Nanobody mutants against a PTS EIIB type-3 domain-containing protein

Target sequence: MKKIYLFCSAGMSTSMLAQEMQNVADAHGLPLEVKAYSHSKIGDIVEQLHPDCILLGPQVKYLYEETNRRFKETAPVAVIDASDYGMMNGEKVLKTAIKLIKSFKK

Starting nanobody, numbered sequentially rather than by an antibody scheme: QVQLQESGGGLVQAGGSLRLSCAASGSTIDDIRMGWYRQAPGKQRELVAVIYLDATKYADSVKGRFTISRDNAKNTVYLQMDSLRPEDTAVYYCNALDFFNGGEEYWGQGTQVTVSS

Here is the predicted structure of the unmutated complex.
Amino acid sequence: MKKIYLFCSAGMSTSMLAQEMQNVADAHGLPLEVKAYSHSKIGDIVEQLHPDCILLGPQVKYLYEETNRRFKETAPVAVIDASDYGMMNGEKVLKTAIKLIKSFKK
Amino acid sequence: QVQLQESGGGLVQAGGSLRLSCAASGSTIDDIRMGWYRQAPGKQRELVAVIYLDATKYADSVKGRFTISRDNAKNTVYLQMDSLRPEDTAVYYCNALDFFNGGEEYWGQGTQVTVSS
Repeated sequence: MKKIYLFCSAGMSTSMLAQEMQNVADAHGLPLEVKAYSHSKIGDIVEQLHPDCILLGPQVKYLYEETNRRFKETAPVAVIDASDYGMMNGEKVLKTAIKLIKSFKK
Repeated sequence: QVQLQESGGGLVQAGGSLRLSCAASGSTIDDIRMGWYRQAPGKQRELVAVIYLDATKYADSVKGRFTISRDNAKNTVYLQMDSLRPEDTAVYYCNALDFFNGGEEYWGQGTQVTVSS
């Protein structure tokens, strides 16, 4: 099961985007797990659960440099495109995450 | 367009093993969700196993007995079937789903697996 985790300020929008991405994965039978967590939990969640892709909501894009510095050797880190986030384009965000996983080299 | 050709089916006694192969052509399978489905007489086609980005998922009825794998260099997917039971008797179909190309699905012609008691 590949793990794609979203981190943002606490809010319903990030959970709804994660659920939309999960619905897309399930509709295509992809063995992917998509979950949303509070940005305050990035360290604990990444170290405990070892996601294969780390996505930051646009509202917390200021966390990108530190998050990438800390975890780039274990998983790709990216900021979700603000338009995709605002439009709840779960399919496009999921495709972006899959491309990151595919191209990731330790 | 992805073309799929299964091989490796046949008759085997209960407790035996078979290895199915699915050779793909027309596209590389790196990004493709590959899977095996089966259909027993009088039943609906059911999922057996899928593989995508090296993540796998199995039907509960085959967990611990069947293993899906792929060899990207050979563009081939395998189903290793161990500890076979008469209930595994079915036509086994290779399946490919191209998520990045509109979710297009492709199917092989199927290979018969018959497990005698």

All structures and effects described here are computational, so a prediction, not an assay, decided how each mutant fared.

1. When T28D, Y52W and G103Y were made together in the binder, predicted binding to the target went down sharply. The mutant could not be placed reliably on the target. In the starting design, Y52 in CDR2 lay against the target's L30, P31, L32 and I98, while G103 in CDR3 only grazed the target's H28 and T28 in CDR1 made no lasting contact. A larger ring at 52 or 103 may have crowded the interface, but no single replacement could be blamed. The starting design remained the parent sequence.

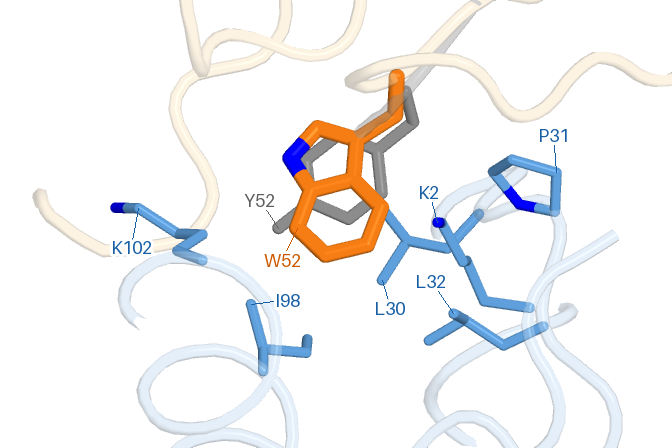
Y52W is shown near the target's L30, P31, L32 and I98, with the old side chain in gray, the new one in orange and target residues in blue. Only one of the repeated predictions is pictured each time, with dashes for its possible hydrogen bonds; some don't hold up in repeat predictions, and the text doesn't count them.

2. Carrying G103S, the binder formed a predicted interaction stronger than that of the parent sequence. Glycine at this CDR3 position had only brushed the target's helical H28, whereas serine made a hydrogen bond to it. A hydroxyl can pair with histidine while adding little bulk, which probably explained the gain. G103S was carried forward.

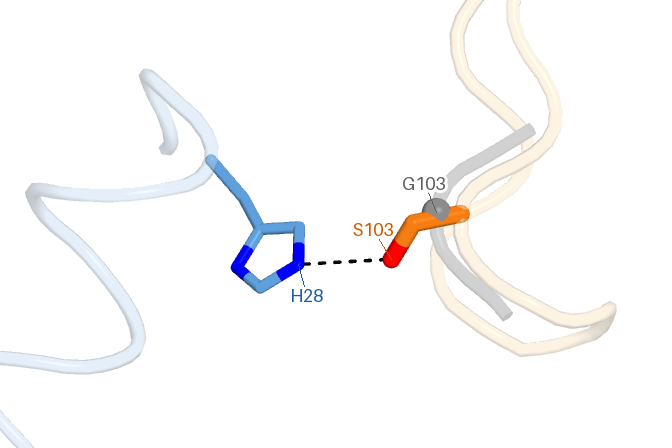
G103S is shown with the target's H28.

3. Introducing V50F into CDR2 decreased the binder's predicted affinity. Valine had made slight contact with G29 in a target loop. Phenylalanine pressed against that glycine, and the binder's R33 gained contact with it too. These added contacts did not explain the loss, although a rigid ring may have been awkward to fit against exposed backbone. Valine was kept.

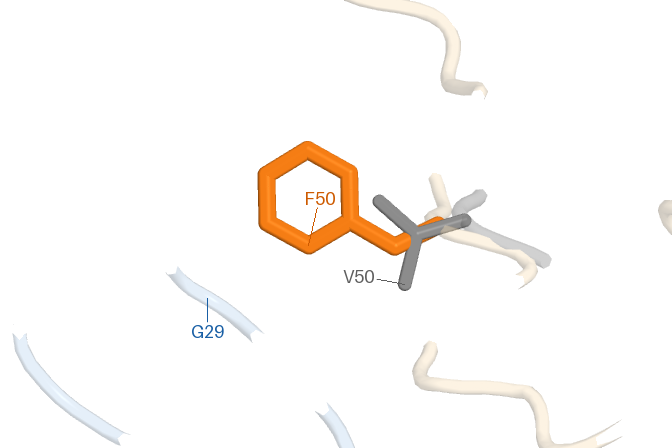
V50F is shown with the target's G29.

4. When L53V, F99H and S103F were combined, predicted binding fell steeply. No dependable bound arrangement emerged. In the parent sequence, F99 in CDR3 sat among the target's V24, H28, L30, L94, K95 and I98, a largely nonpolar patch that would be expected to suit phenylalanine better than the more polar histidine. S103F also removed the hydroxyl that bonded to the target's H28, and L53V shortened a CDR2 side chain lightly touching the target's K2, I98 and I101. Their effects could not be separated, and none was retained.

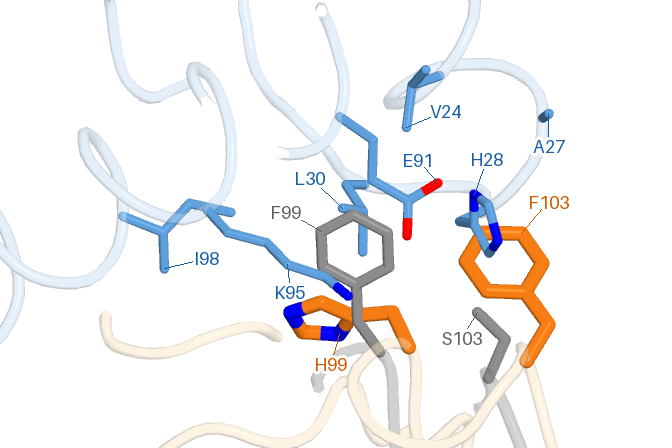
F99H and S103F are shown near the target's V24, H28, L30 and I98, with the mutant laid onto the parent's pose.

5. Carrying K57M, the binder formed a much stronger predicted interaction than the parent sequence did. Lysine at this CDR2 position had no persistent partner, while methionine lightly touched the target's M1, G29, L30 and P31. Such slight contacts hardly accounted for so large a gain. Plausibly, a flexible, uncharged chain suited these nonpolar loop residues, and shedding a positive charge helped near a lysine-rich surface. K57M joined G103S in the parent sequence.

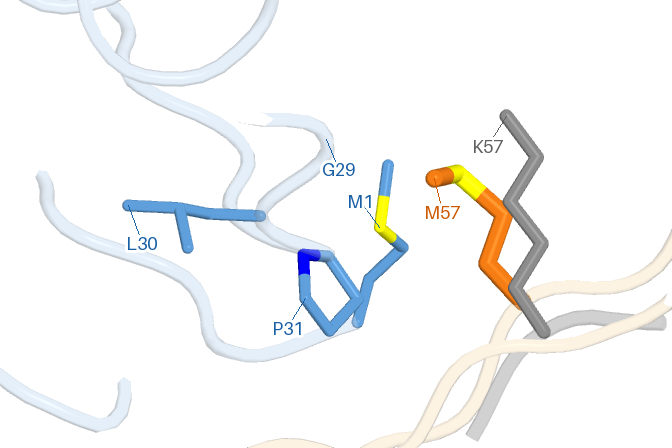
K57M is shown with the target's M1, G29, L30 and P31.

6. Introducing N101G into CDR3 left the predicted affinity essentially unchanged. Neither asparagine nor glycine made a lasting contact with the target, so the side chain appeared to contribute little, even though it directly followed the interface residues F99 and F100. The parent sequence kept N101.

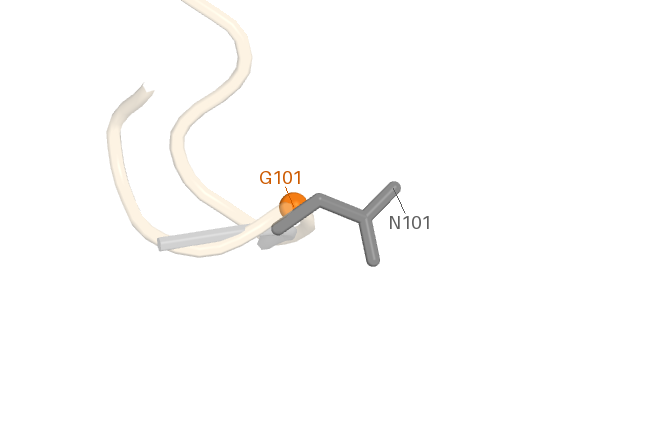
N101G is shown, with no target residue close enough to be drawn.

7. When I29V, I32Y and F100L were made together, predicted binding went up. The binder's CDR1 positions 29 and 32 had no stable contact with the target before or after. In CDR3, L100 rested on the target's helical K95, I98 and K99, just as phenylalanine had, suggesting that an aliphatic chain could cover the isoleucine and the lysines' hydrocarbon stems. Elsewhere, the binder's S103 lost its hydrogen bond to the target's H28, and D31 lost its close packing with the target's K102 while keeping their salt bridge. The contacts did not explain the improvement, and no one replacement could take the credit. All three were carried forward.

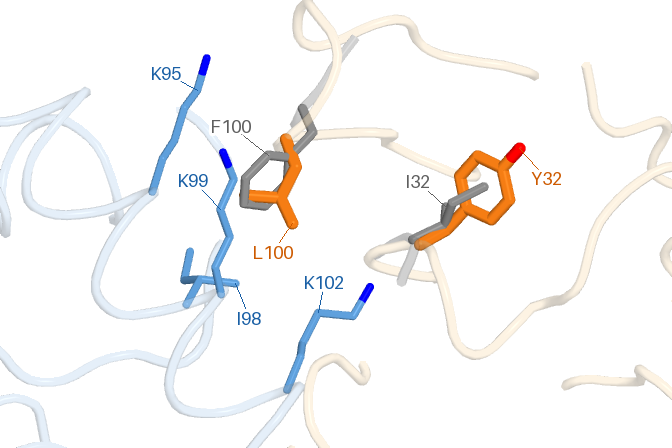
F100L and I32Y are shown with the target's K95, I98, K99 and K102.

8. Carrying L53Q, the binder formed a weaker predicted interaction than the parent sequence. By this stage, L53 in CDR2 lay against K2 on a target strand and I98 and K102 on a target helix, and its backbone hydrogen-bonded to K2. Glutamine kept only the contact with K102. The binder's D54 gained a salt bridge to the target's K2, and D31 moved snugly against K102, but these apparently did not make up for the lost nonpolar contact and backbone bond. Leucine stayed.

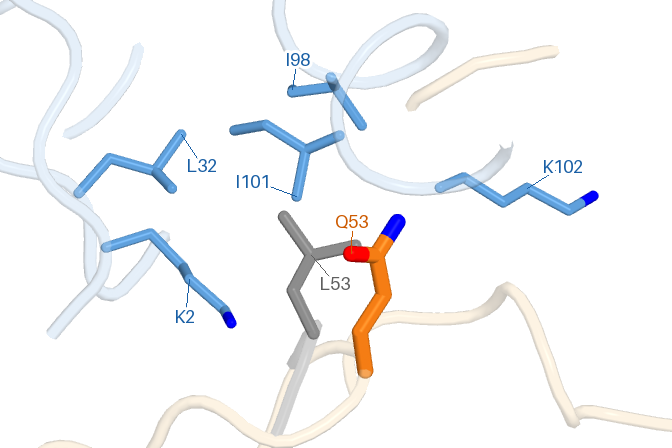
L53Q is shown with the target's K2, L32, I98, I101 and K102.

9. Introducing Y52S, L53Y and L100E greatly decreased the predicted affinity. The mutant had no trustworthy position on the target. In the parent sequence, all three residues touched the target's I98, and Y52 also covered L30 and P31. Serine removed that covering ring, tyrosine added bulk at 53, and glutamate brought a charge close to the isoleucine. Glutamate might have paired with the target's K95 or K99, but any such benefit did not rescue the combination, which was discarded.

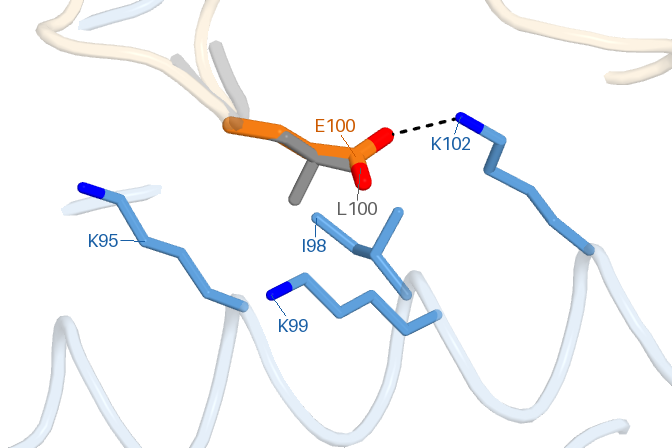
L100E is shown with the target's K95, I98, K99 and K102.

10. When M57I, F99L and L100M were combined, predicted binding went down. The binder's M57 had been seated against the target's M1, G29 and P31, but isoleucine reached only P31. L99 held the target's H28 and L30 and gave up V24, L94, K95 and I98, while M100 kept K95 and K99 but lost I98. Elsewhere in the binder, L53 gained contact with the target's I101 and V50 lost contact with P31. Every replacement was still hydrophobic, so reach and shape seemed to matter as well, though the individual costs were unknown. The parent sequence was retained.

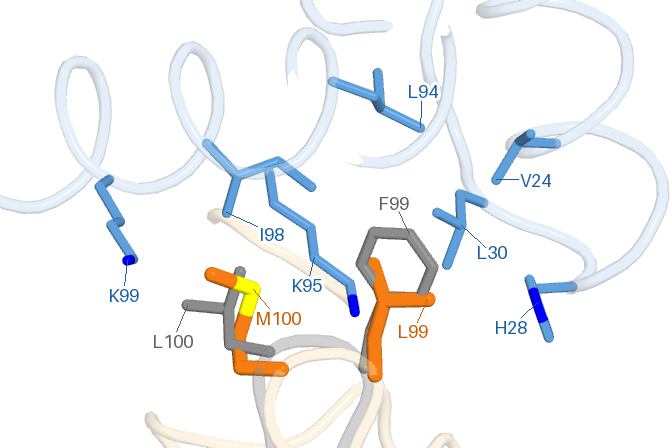
F99L and L100M are shown with the target's V24, H28, L30, L94, K95, I98 and K99.

11. Carrying R33S, the binder formed a predicted interaction that roughly matched that of the parent sequence. Arginine in CDR1 had hydrogen-bonded to the backbone of the target's H28 and leaned on L30. Serine merely skimmed L30, while the binder's D31 regained close contact with the target's K102. Either the arginine's contacts were worth little or their loss was offset. R33 was kept.

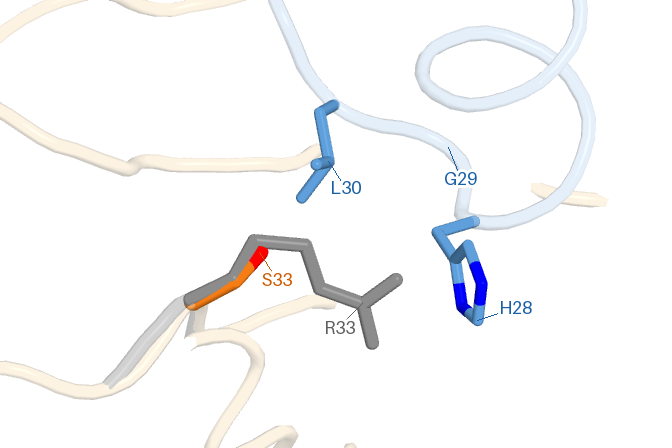
R33S is shown with the target's H28, G29 and L30.

12. Introducing L100N into CDR3 decreased the predicted affinity. Leucine had fitted closely against the target's K95, I98 and K99, whereas asparagine made only glancing contact with these and K102. The two side chains are similar in size, so the loss suggested that this stretch of helix favored a nonpolar partner despite its charged lysine tips. L100 remained.

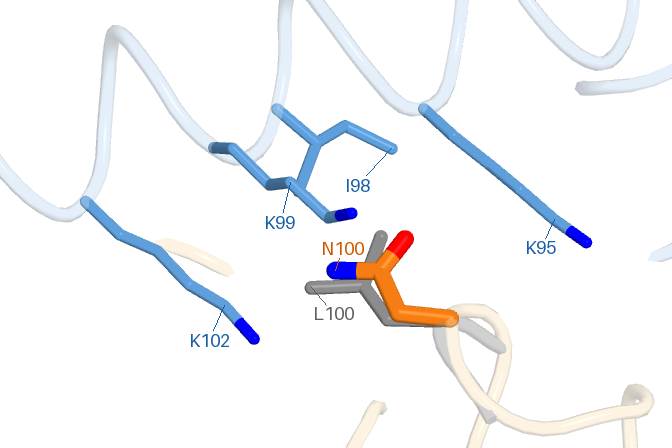
L100N is shown with the target's K95, I98, K99 and K102.

13. When D31E was made in CDR1, predicted binding stayed about where it was. Both aspartate and glutamate formed a salt bridge with the target's K102, whose flexible side chain could presumably meet a carboxylate at either length. The parent sequence kept D31.

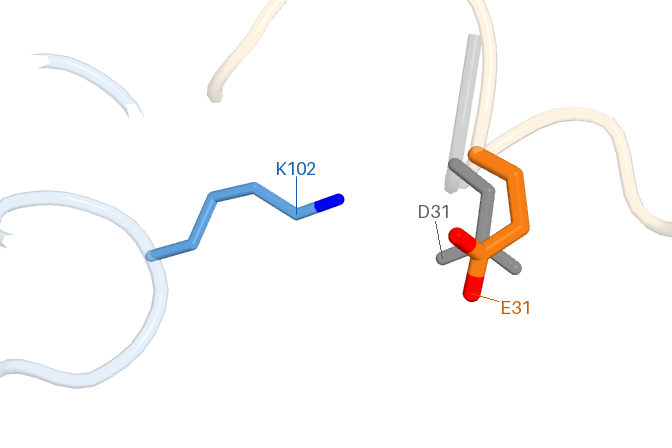
D31E is shown with the target's K102.

14. Carrying F99W, the binder formed a weaker predicted interaction than the parent sequence. Tryptophan in CDR3 preserved the contacts with the target's V24, H28, L30, L94 and K95, but exchanged I98 for E91. The larger ring seemed to fit less well, extending toward a charged residue at the expense of a hydrophobic one. F99 was retained.

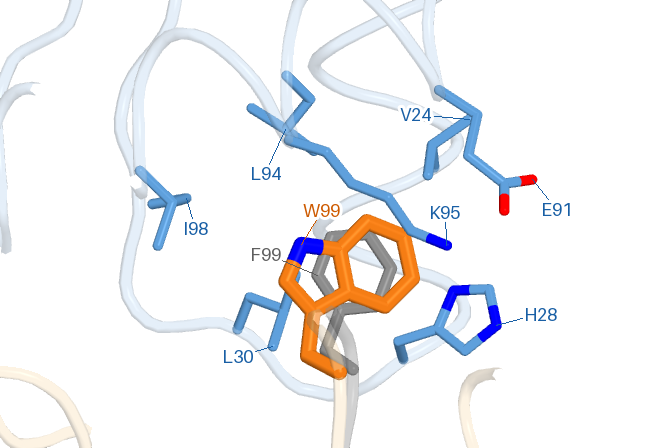
F99W is shown with the target's V24, H28, L30, E91, L94, K95 and I98.

15. Introducing L53A, F99V and L100I decreased the predicted affinity by a wide margin. The bound arrangement was too uncertain to interpret. Alanine and valine shrank two side chains that had each touched several target residues, and isoleucine moved the branch at 100 closer to the backbone. All three positions had contacted the target's I98, so poorer coverage there was a plausible shared cause. None was carried forward.

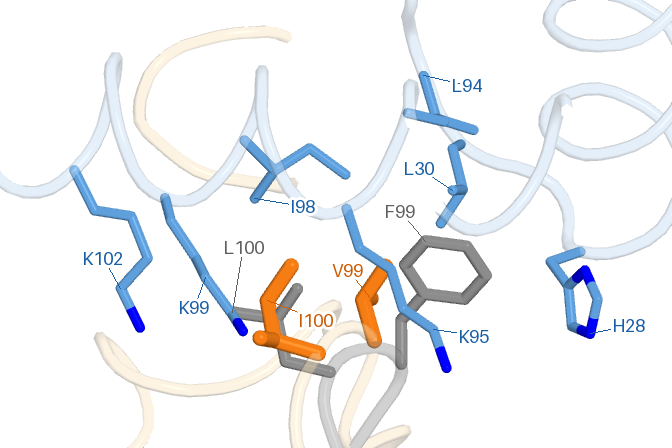
F99V and L100I are shown near the target's H28, L30, K95, I98 and K99, with the mutant laid onto the parent's pose.

16. When L53K was made in CDR2, predicted binding dropped sharply. This one replacement left the binder without a reliable placement. Leucine had lain against the target's I98 and the lysines K2 and K102, so a lysine here probably both sacrificed nonpolar contact and met like charges. That reading fitted the milder loss with polar but uncharged glutamine. Leucine was kept.

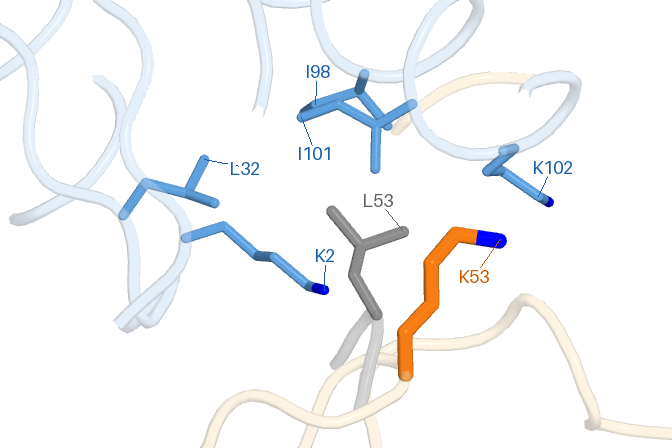
L53K is shown near the target's K2, L32, I98, I101 and K102, with the mutant laid onto the parent's pose.

The best design overall was the mutant from paragraph 7, carrying I29V, I32Y, K57M, F100L and G103S. It was predicted to bind far better than the starting nanobody, with a confidently modelled interface.

Final sequence: QVQLQESGGGLVQAGGSLRLSCAASGSTVDDYRMGWYRQAPGKQRELVAVIYLDATMYADSVKGRFTISRDNAKNTVYLQMDSLRPEDTAVYYCNALDFLNGSEEYWGQGTQVTVSS

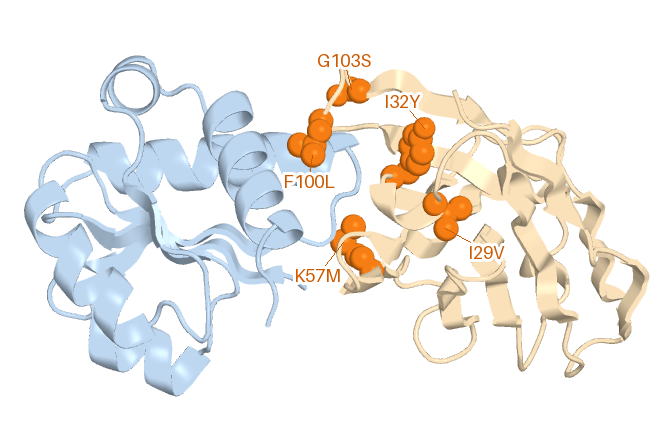
The whole final complex is shown with the target in pale blue, the binder in pale orange and the side chains that differ from the start as orange spheres.

Taken together, the predictions favored well-fitted nonpolar side chains around the target's I98 and its G29 to P31 loop. The clearest preferences in the binder were phenylalanine at 99 for the patch around the target's V24, L30 and L94, leucine at 53 against K2, I98 and K102, and a hydrophobic residue such as leucine at 100 along K95, I98 and K99. Methionine at 57, beside the target's M1 and P31, gave the largest predicted gain. The binder's Y52 also covered the loop and I98, although it was never replaced alone.

Polar positions appeared more forgiving. Either acid at binder position 31 paired with the target's K102, and positions 33 and 101 tolerated smaller residues. Serine was favored over glycine at 103, though its hydrogen bond did not persist. The predictions argued against larger rings at 50 and 99, polar side chains at 53 and 100, and especially a positive charge at 53.